# Side-chain chemistry at a nanobody interface with an MmcQ/YjbR protein

A surface that mixes exposed hydrophobic groups with positive charges poses a chemical problem: a binder must cover the former without stripping water from the latter and offering nothing in return. The site examined here, on an MmcQ/YjbR family DNA-binding protein from Xanthomonadaceae, was such a surface, with aromatic and aliphatic side chains lying among lysines and arginines. All structures and binding outcomes described below were computed rather than measured.

Target sequence: MPARPKVDEKTLRGWMEGWPGVGTDVKWGNDLCFLVAGKMFCVHCLDGAGKGSLSFKVEDARFLELTDRPGFVPAPYLARAHWVKLDDPSALARAELQALLRRAYELILARLPKKTQRELAG

Starting nanobody sequence: QVQLQESGGGLVQAGGSLRLSCAASAARFEFYIVGWYRQAPGKERAAAAAAGGDGNTWAADSVKGRFTISRDNAKNTVYLQMNSLKPEDTAVYYCAAYDVRELGRDYWGQGTQVTVSS

Modelled complex:
């Protein structure tokens, strides 16, 4: 069986670091956080029991739908804010994963102050 | 605005125990991840343990099995039970809270000194 391409740190940075206002920070020892203007939208576990997993913000309306799918669970610590955790990102088609991550970014971007949103747009 | 007040620090002999408390002034405490950080002399501040409002807890490998974090949401308080203390546990211990709805805003206490003598 051919191995699926990994969705690793390099891949995630390649997808998202070019998005306006995106930065990264490692928190809590092993969590690579992607932020827009200092607000987290995606967390990648670099080591330990959850190594390789992704947690990210989803629309409130989609939370139950997504957490009912195999491979998705409510994100530990963050479920009350409607974050999901995807245990193995390589199990998802890349286009679908990228759309979910783009949407997470957009959800957090839309909550920033209007001035900040304008600065990032132009 | 969230304010955090630590208590319970002090001087203790190696092998002893201390219990730290962190009282929070937060309206919706269940939305906060609350943790303990420590900074030993000459070292960077490091996370020691954390507790989410959903019951999840975490402890760093260096303290796992010796430190237990717990929380009482009705009292807006998080506790750190520190057992089998070692001189290397000597540090200023800070309580910190993170609002999962705010996604990047941290609140910090003033810190409480823990000194473990050999």
């Amino acid at each position: 069986m051919p191995a699926r391409p990994k969705v690793d740190e390099k891949t995630l940075r390649g997808w998202m670091e070019g998005w306006p206002g995106v930065g990264t920070d490692v928190k809590w020892g092993n969590d690579l956080c992607f932020l827009v203007a200092g607000k987290m939208f995606c967390v990648h576990c670099l080591d330990g029991a959850g190594k390789g997993s992704l947690s990210f913000k989803v629309e409130d309306a989609r939370f139950l739908e997504l957490t009912d799918r195999p491979g998705f669970v409510p994100a530990p610590y963050l479920a009350r804010a409607h974050w999901v955790k995807l245990d193995d990102p390589s199990a998802l088609a890349r286009a679908e994963l990228q759309a979910l991550l783009r949407r997470a970014y957009e959800l957090i971007l839309a909550r920033l102050p209007k001035k900040t949103q304008r600065e990032l747009a132009g | 605005q969230v304010q955090l007040q630590e208590s319970g620090g002090g001087l203790v002999q190696a092998g002893g125990s201390l219990r730290l408390s962190c009282a929070a002034s937060a309206a919706r405490f269940e939305f906060y991840i609350v943790g303990w950080y420590r900074q030993a002399p000459g070292k960077e501040r490091a996370a020691a343990a954390a507790a989410g409002g959903d019951g999840n807890t975490w402890a760093a490998d260096s303290v796992k099995g010796r430190f237990t974090i717990s929380r009482d949401n009705a009292k807006n308080t998080v506790y750190l039970q520190m057992n089998s203390l070692k001189p290397e546990d000597t540090a200023v211990y800070y309580c910190a809270a993170y609002d999962v709805r705010e996604l990047g805003r941290d609140y910090w206490g003033q810190g409480t000194q823990v000194t473990v003598s050999s």

Residues are numbered sequentially along each chain, without an antibody numbering scheme. In the starting model, the nanobody's first binding loop, CDR1, lay against the target's Trp28, Tyr77 and Arg80, while CDR2 followed the target loop from Pro76 to Arg80. CDR3 reached the target's Leu78 and Ala81, the strand residues Lys39, Met40 and Trp83, and the helical Arg111. Each variant was made from, and compared with, the best design up to that point, called the parent. All mutations were in the nanobody.

## The CDR3 loop

With aspartate 106 changed to phenylalanine, the binder was predicted to hold the target less firmly. Asp106 had made no consistent contact with the target, and the variant could not be placed with confidence, so the contacts did not explain the decline. The starting design remained the parent.

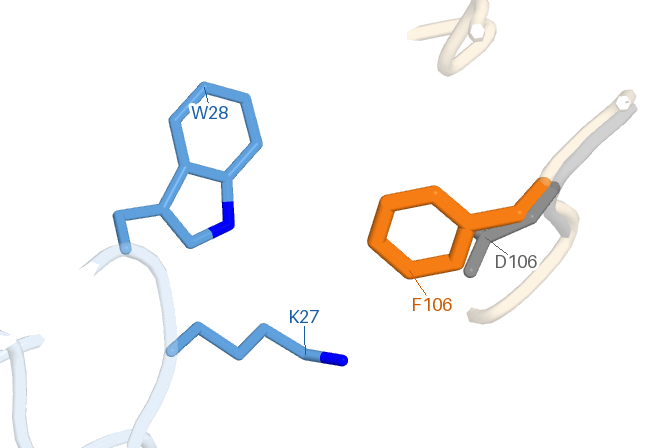
Aspartate 106 to phenylalanine, laid onto the parent's pose near target Lys27 and Trp28, with the old side chain in gray, the new one in orange and target residues in blue. In every panel, a dashed line is a polar contact in that particular model; the text counts only contacts that most of the models share.

The next variant combined valine 100 to phenylalanine with leucine 103 to histidine, which tended to worsen predicted binding. Val100 had rested against the target's Leu78 and Ala81, while Leu103 had touched target Trp83 and formed a backbone-to-backbone hydrogen bond with Met40. No reliable pose emerged. Either the bulkier ring at 100 or the more polar one at 103 might have disturbed these hydrophobic contacts, and both mutations were discarded.

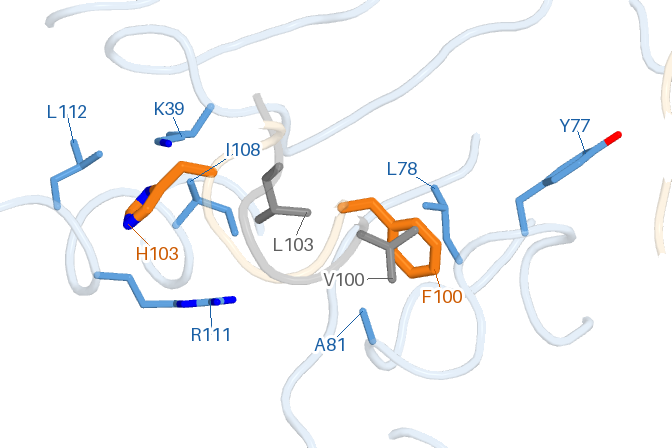
Valine 100 to phenylalanine and leucine 103 to histidine, laid onto the parent's pose among target residues including Lys39, Leu78, Ala81 and Arg111.

## Along the target loop from Pro76 to Ala81

For phenylalanine 31 to tyrosine together with asparagine 56 to phenylalanine, the model expected binding to rise. In CDR1, Tyr31 lay against the target's Arg80 as Phe31 had, and in CDR2, Phe56 took over the contacts of Asn56 with target Pro76 and Tyr77. An aromatic ring generally suits proline and tyrosine neighbours, and a hydroxyl suits a partly exposed position, but neither contribution was isolated. This variant became the parent.

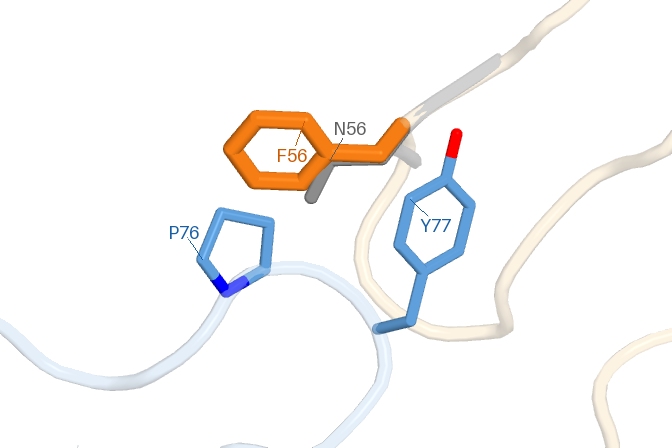
Asparagine 56 to phenylalanine beside target Pro76 and Tyr77.

With glutamate 30 changed to glutamine, the binder's predicted hold on the target was far weaker. Glu30, in CDR1, had leaned on the target's Arg80, and the variant had no dependable pose. Glutamine has nearly the shape of glutamate but lacks its charge, which suggested that electrostatic attraction mattered here even without a defined salt bridge. Glu30 was retained.

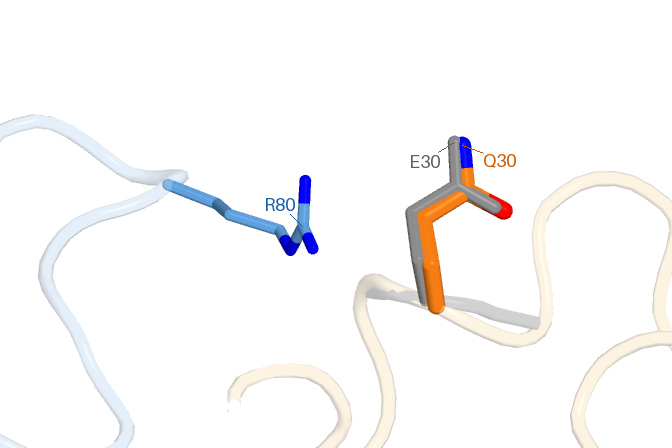
Glutamate 30 to glutamine, laid onto the parent's pose near target Arg80.

Valine 100 to isoleucine tended to improve binding in the model. Ile100 met the same target residues as the valine, Leu78 and Ala81. It kept the branched, nonpolar shape and added one carbon, which probably filled the space against this small hydrophobic patch more completely. The mutation was carried forward.

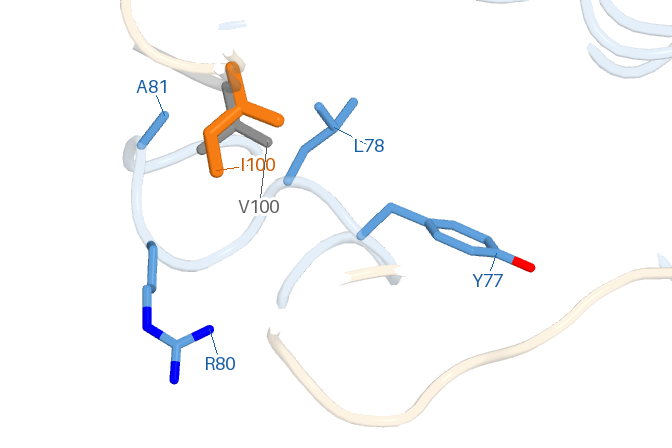
Valine 100 to isoleucine among target Tyr77, Leu78, Arg80 and Ala81.

For phenylalanine 56 to serine combined with arginine 105 to glutamate, binding was expected to rise. Ser56 kept contact with the target's Tyr77 but no longer reached Pro76, and CDR3 position 105 had no lasting target contact before or after. Elsewhere, the binder's Tyr98 came to rest on target Lys27, while its Glu102 lost a salt bridge to target Lys39. Reversing the charge at 105 may have suited this basic site at a distance, although its effect could not be separated from that of the serine. Both mutations entered the parent.

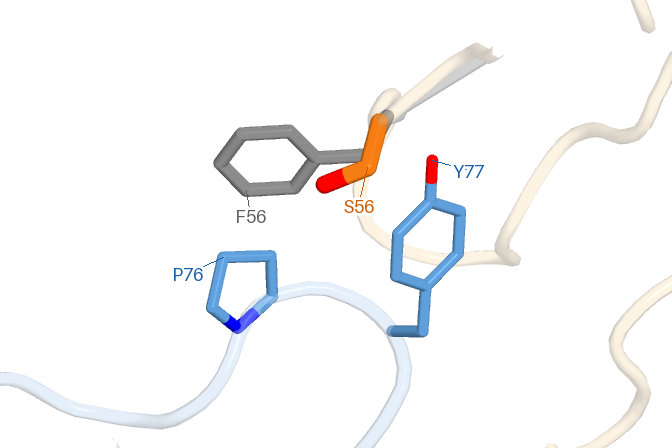
Phenylalanine 56 to serine beside target Pro76 and Tyr77.

## Around Lys27 and Trp28, and along the adjoining loop

With aspartate 106 changed to phenylalanine in this newer parent, the binder was predicted to hold the target far more firmly. Asp106 had by now formed a salt bridge with the target's Lys27. Phe106 replaced it with packing against both Lys27 and Trp28, and the binder's framework residue Tyr37 gained a hydrogen bond to the Trp28 backbone. Covering an indole ring and the hydrocarbon stem of a lysine was apparently worth more than the ion pair. The same mutation had been unfavorable in the starting design, so the intervening changes may have brought position 106 within useful reach of the target. Phe106 was kept.

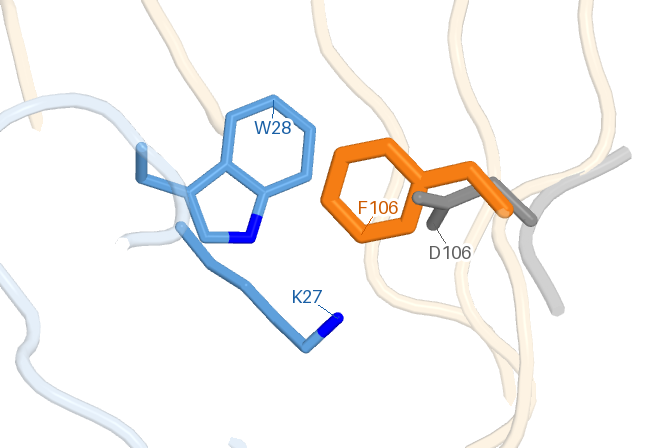
Aspartate 106 to phenylalanine beside target Lys27 and Trp28.

Serine 56 to isoleucine tended to leave predicted binding alone. Ile56 touched the target's Pro76 as well as Tyr77. At the same time, target Trp28 gained packing from the binder's Tyr98 and lost it from Tyr37 and Ala50. Extra hydrophobic surface at 56 thus seemed to redistribute contacts without net benefit, and the serine stayed.

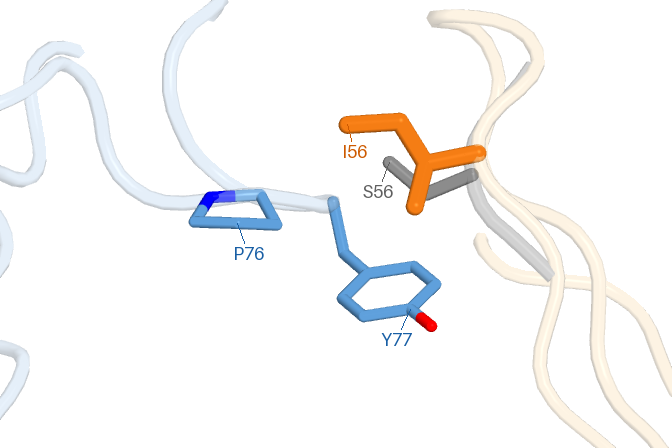
Serine 56 to isoleucine beside target Pro76 and Tyr77.

For tyrosine 31 to aspartate with valine 34 to leucine, the model expected binding to hold. Asp31 formed a salt bridge with the target's Arg80 in place of the tyrosine's packing, whereas Leu34, like the valine, only grazed target Trp28. The binder's Glu30 lost its contact with Arg80, and its Arg101 gained a hydrogen bond to the Arg80 backbone at the price of bringing like charges together. These gains and losses may have cancelled, and the parent was unchanged.

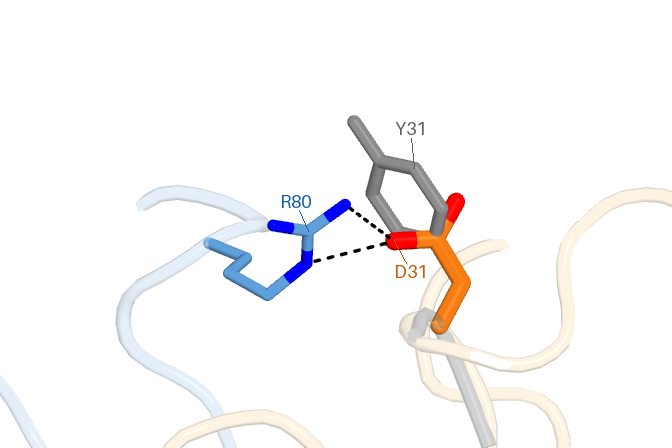
Tyrosine 31 to aspartate beside target Arg80.

With tyrosine 98 changed to arginine, the binder was expected to hold the target much less firmly. Tyr98, in CDR3, had lain against the target's Lys27 and Met40, and the variant yielded no trustworthy pose. Arginine removed an aromatic surface suited to methionine and would have placed a positive charge near a lysine, either of which could have been costly. The mutation was rejected.

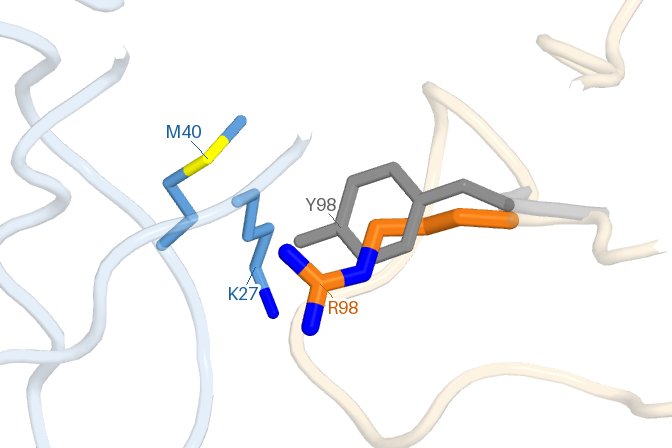
Tyrosine 98 to arginine, laid onto the parent's pose near target Lys27 and Met40.

Tryptophan 58 to glycine, in CDR2, made little difference to modelled binding. The binder's Trp58 had packed against the target's Trp28, and that contact disappeared along with the packing from binder Tyr37 and Ala50, although Tyr98 now met the ring. Target Tyr77 gained a hydrogen bond from the Gly58 backbone, another from binder Ser56 to its own backbone, and packing from binder Asp54. A closer fit of CDR2 around Tyr77 appeared to compensate for the missing tryptophan. With no net gain, Trp58 remained.

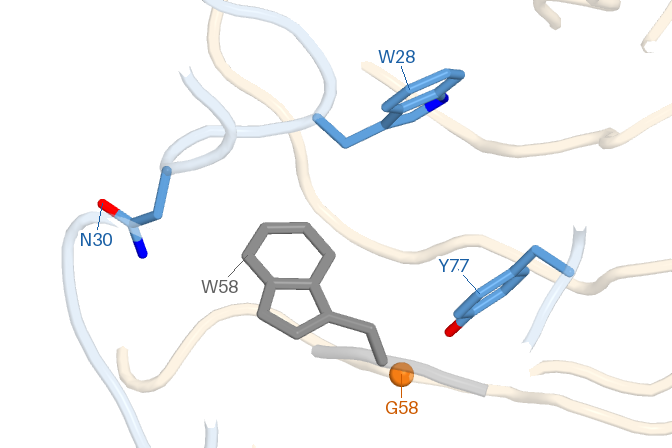
Tryptophan 58 to glycine near target Trp28, Asn30 and Tyr77.

For glycine 35 to serine together with isoleucine 100 to proline, predicted binding fell sharply. Gly35, in CDR1, had been at the very edge of contact with the target's Trp28, and Ile100 had covered target Leu78 and Ala81. The variant's pose was uncertain. Serine might have crowded the tryptophan, or proline might have restricted the CDR3 backbone while covering less of the patch. Neither mutation was retained.

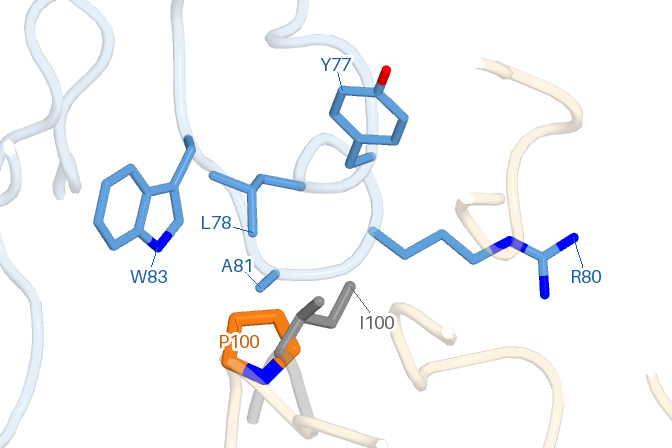
Isoleucine 100 to proline among target Tyr77, Leu78, Arg80, Ala81 and Trp83.

With glycine 35 changed to tyrosine and aspartate 54 to isoleucine, the binder's modelled hold was much weaker. Asp54, in CDR2, had hydrogen-bonded to the backbone of the target's Tyr77, which an isoleucine side chain cannot do, and tyrosine added considerable bulk at a position close to target Trp28. The complex could not be modelled convincingly, and the pair was dropped. Both replacements of Gly35 had accompanied large losses, but neither was tested alone.

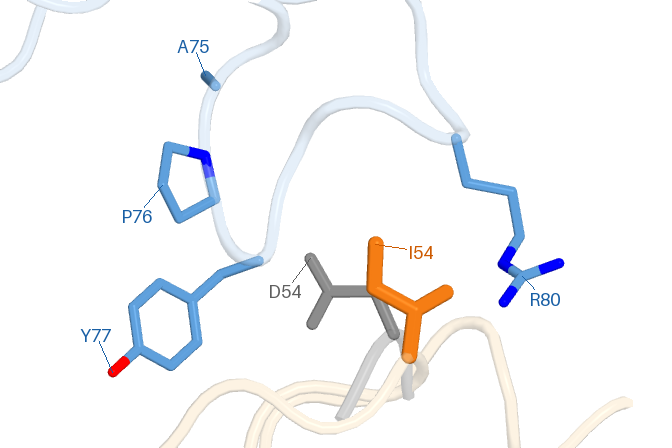
Aspartate 54 to isoleucine, laid onto the parent's pose near target Ala75, Pro76, Tyr77 and Arg80.

## The strands at Met40 and Trp83

Tyrosine 98 to phenylalanine, paired with leucine 103 to glutamine, greatly worsened predicted binding. Phe98 kept the target's Met40 but shifted from Lys27 to Trp28. Gln103 still lay against target Lys39 and Met40 and hydrogen-bonded with them, yet it lacked the leucine's packing on Trp83 and its backbone-to-backbone bond with Met40. The binder's Tyr37 also lost its hydrogen bond and packing with target Trp28, and Phe106 parted from target Lys27. The new polar contacts seemed a poor exchange for this wider loosening, although the loss could not be assigned to either mutation. The parent was kept.

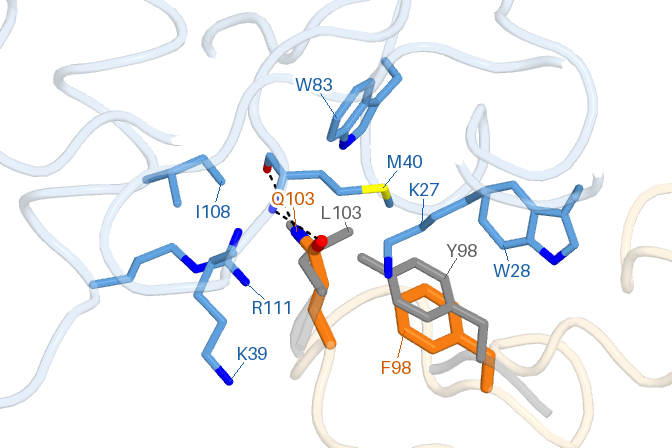
Leucine 103 to glutamine and tyrosine 98 to phenylalanine among target Lys27, Trp28, Lys39, Met40 and Trp83.

## The surroundings of Arg80

For glutamate 30 to aspartate, the model expected binding to stay about level. Asp30 remained against the target's Arg80 and added a salt bridge to it. Set beside the glutamine variant, this suggested that the negative charge counted for more than chain length or a particular ion pair. The parent kept its glutamate.

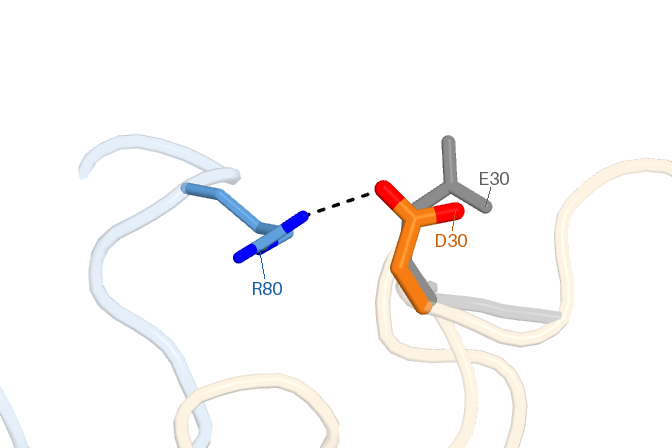
Glutamate 30 to aspartate beside target Arg80.

With glycine 53 changed to alanine and serine 56 to glutamine, the binder was predicted to hold the target far less firmly. Gly53, in CDR2, had only brushed the target's Arg80, and Ser56 had rested on target Tyr77. No pose could be assigned with confidence. Since position 56 had accepted larger residues, the loss of a flexible glycine was a plausible cause, though not an isolated one. Both mutations were set aside.

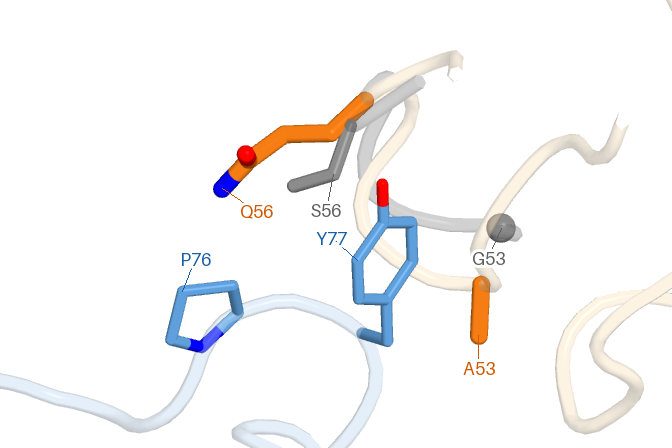
Serine 56 to glutamine and glycine 53 to alanine, shown with target Pro76 and Tyr77.

Glutamate 30 to arginine, combined with isoleucine 100 to valine, greatly reduced predicted binding. Arg30 still touched the target's Arg80, but now set one positive charge against another. Val100 retained the contacts with target Leu78 and Ala81, while the binder's Leu103 lost its backbone pairing with target Met40. Charge repulsion and the reversal of an earlier gain probably both contributed, and the variant was not adopted.

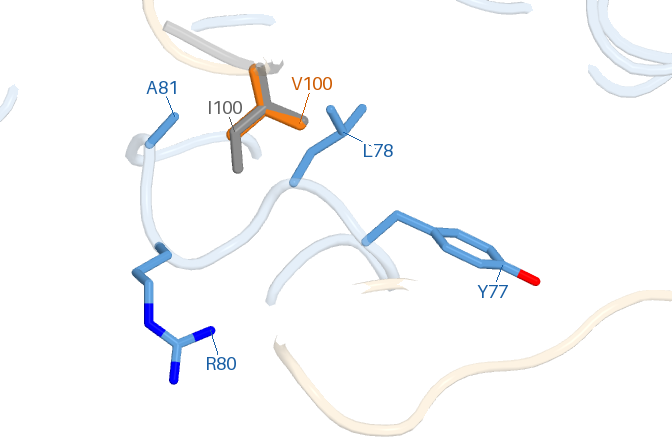
Isoleucine 100 to valine among target Tyr77, Leu78, Arg80 and Ala81.

## What the target asked of a binder

The best design overall was the parent established when Phe106 was accepted. It differed from the start by phenylalanine 31 to tyrosine, asparagine 56 to serine, valine 100 to isoleucine, arginine 105 to glutamate and aspartate 106 to phenylalanine. Its interface was modelled with confidence, and its predicted binding was far better than that of the starting nanobody.

Final nanobody sequence: QVQLQESGGGLVQAGGSLRLSCAASAARFEYYIVGWYRQAPGKERAAAAAAGGDGSTWAADSVKGRFTISRDNAKNTVYLQMNSLKPEDTAVYYCAAYDIRELGEFYWGQGTQVTVSS

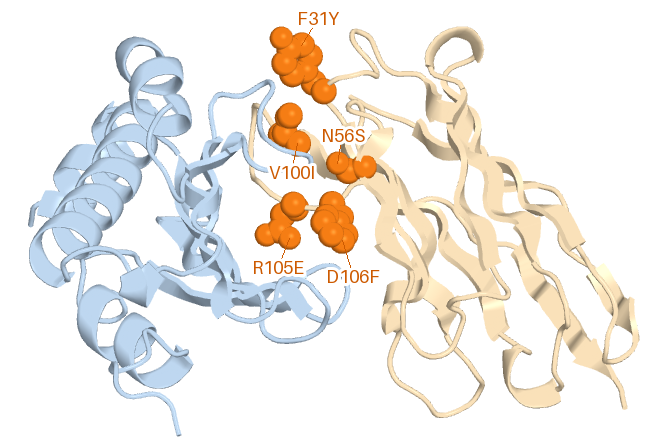
The whole final complex, with the target in pale blue, the binder in pale orange and the side chains that differ from the start as orange spheres.

The predictions favored a binder that surrounded the target's Trp28 with nonpolar surface. The binder's Ile33, Tyr37, Ala47, Ala50, Trp58, Ala96 and Phe106 all took part, and Tyr37 also hydrogen-bonded to its backbone. Phenylalanine at 106 paid off only after other mutations were in place. Elsewhere in CDR3, the favored residues were tyrosine at 98 against target Lys27 and Met40, isoleucine at 100 against Leu78 and Ala81, and leucine at 103 against Lys39, Met40 and Trp83, with its backbone paired to Met40.

Beside the target's Arg80, the predictions favored an acidic residue at binder position 30, either glutamate or aspartate. Binder positions 31, 56 and 58 were more permissive, and additional salt bridges or packing there did not reliably help. They argued against removing the charge at 30 or placing arginine at 98. With less certainty, because the mutations came in pairs, they also disfavored arginine at 30, phenylalanine or proline at 100, polar residues at 103, removal of the Tyr98 hydroxyl, loss of the Asp54 hydrogen bond to target Tyr77, and replacement of the binder's glycines at 35 and 53.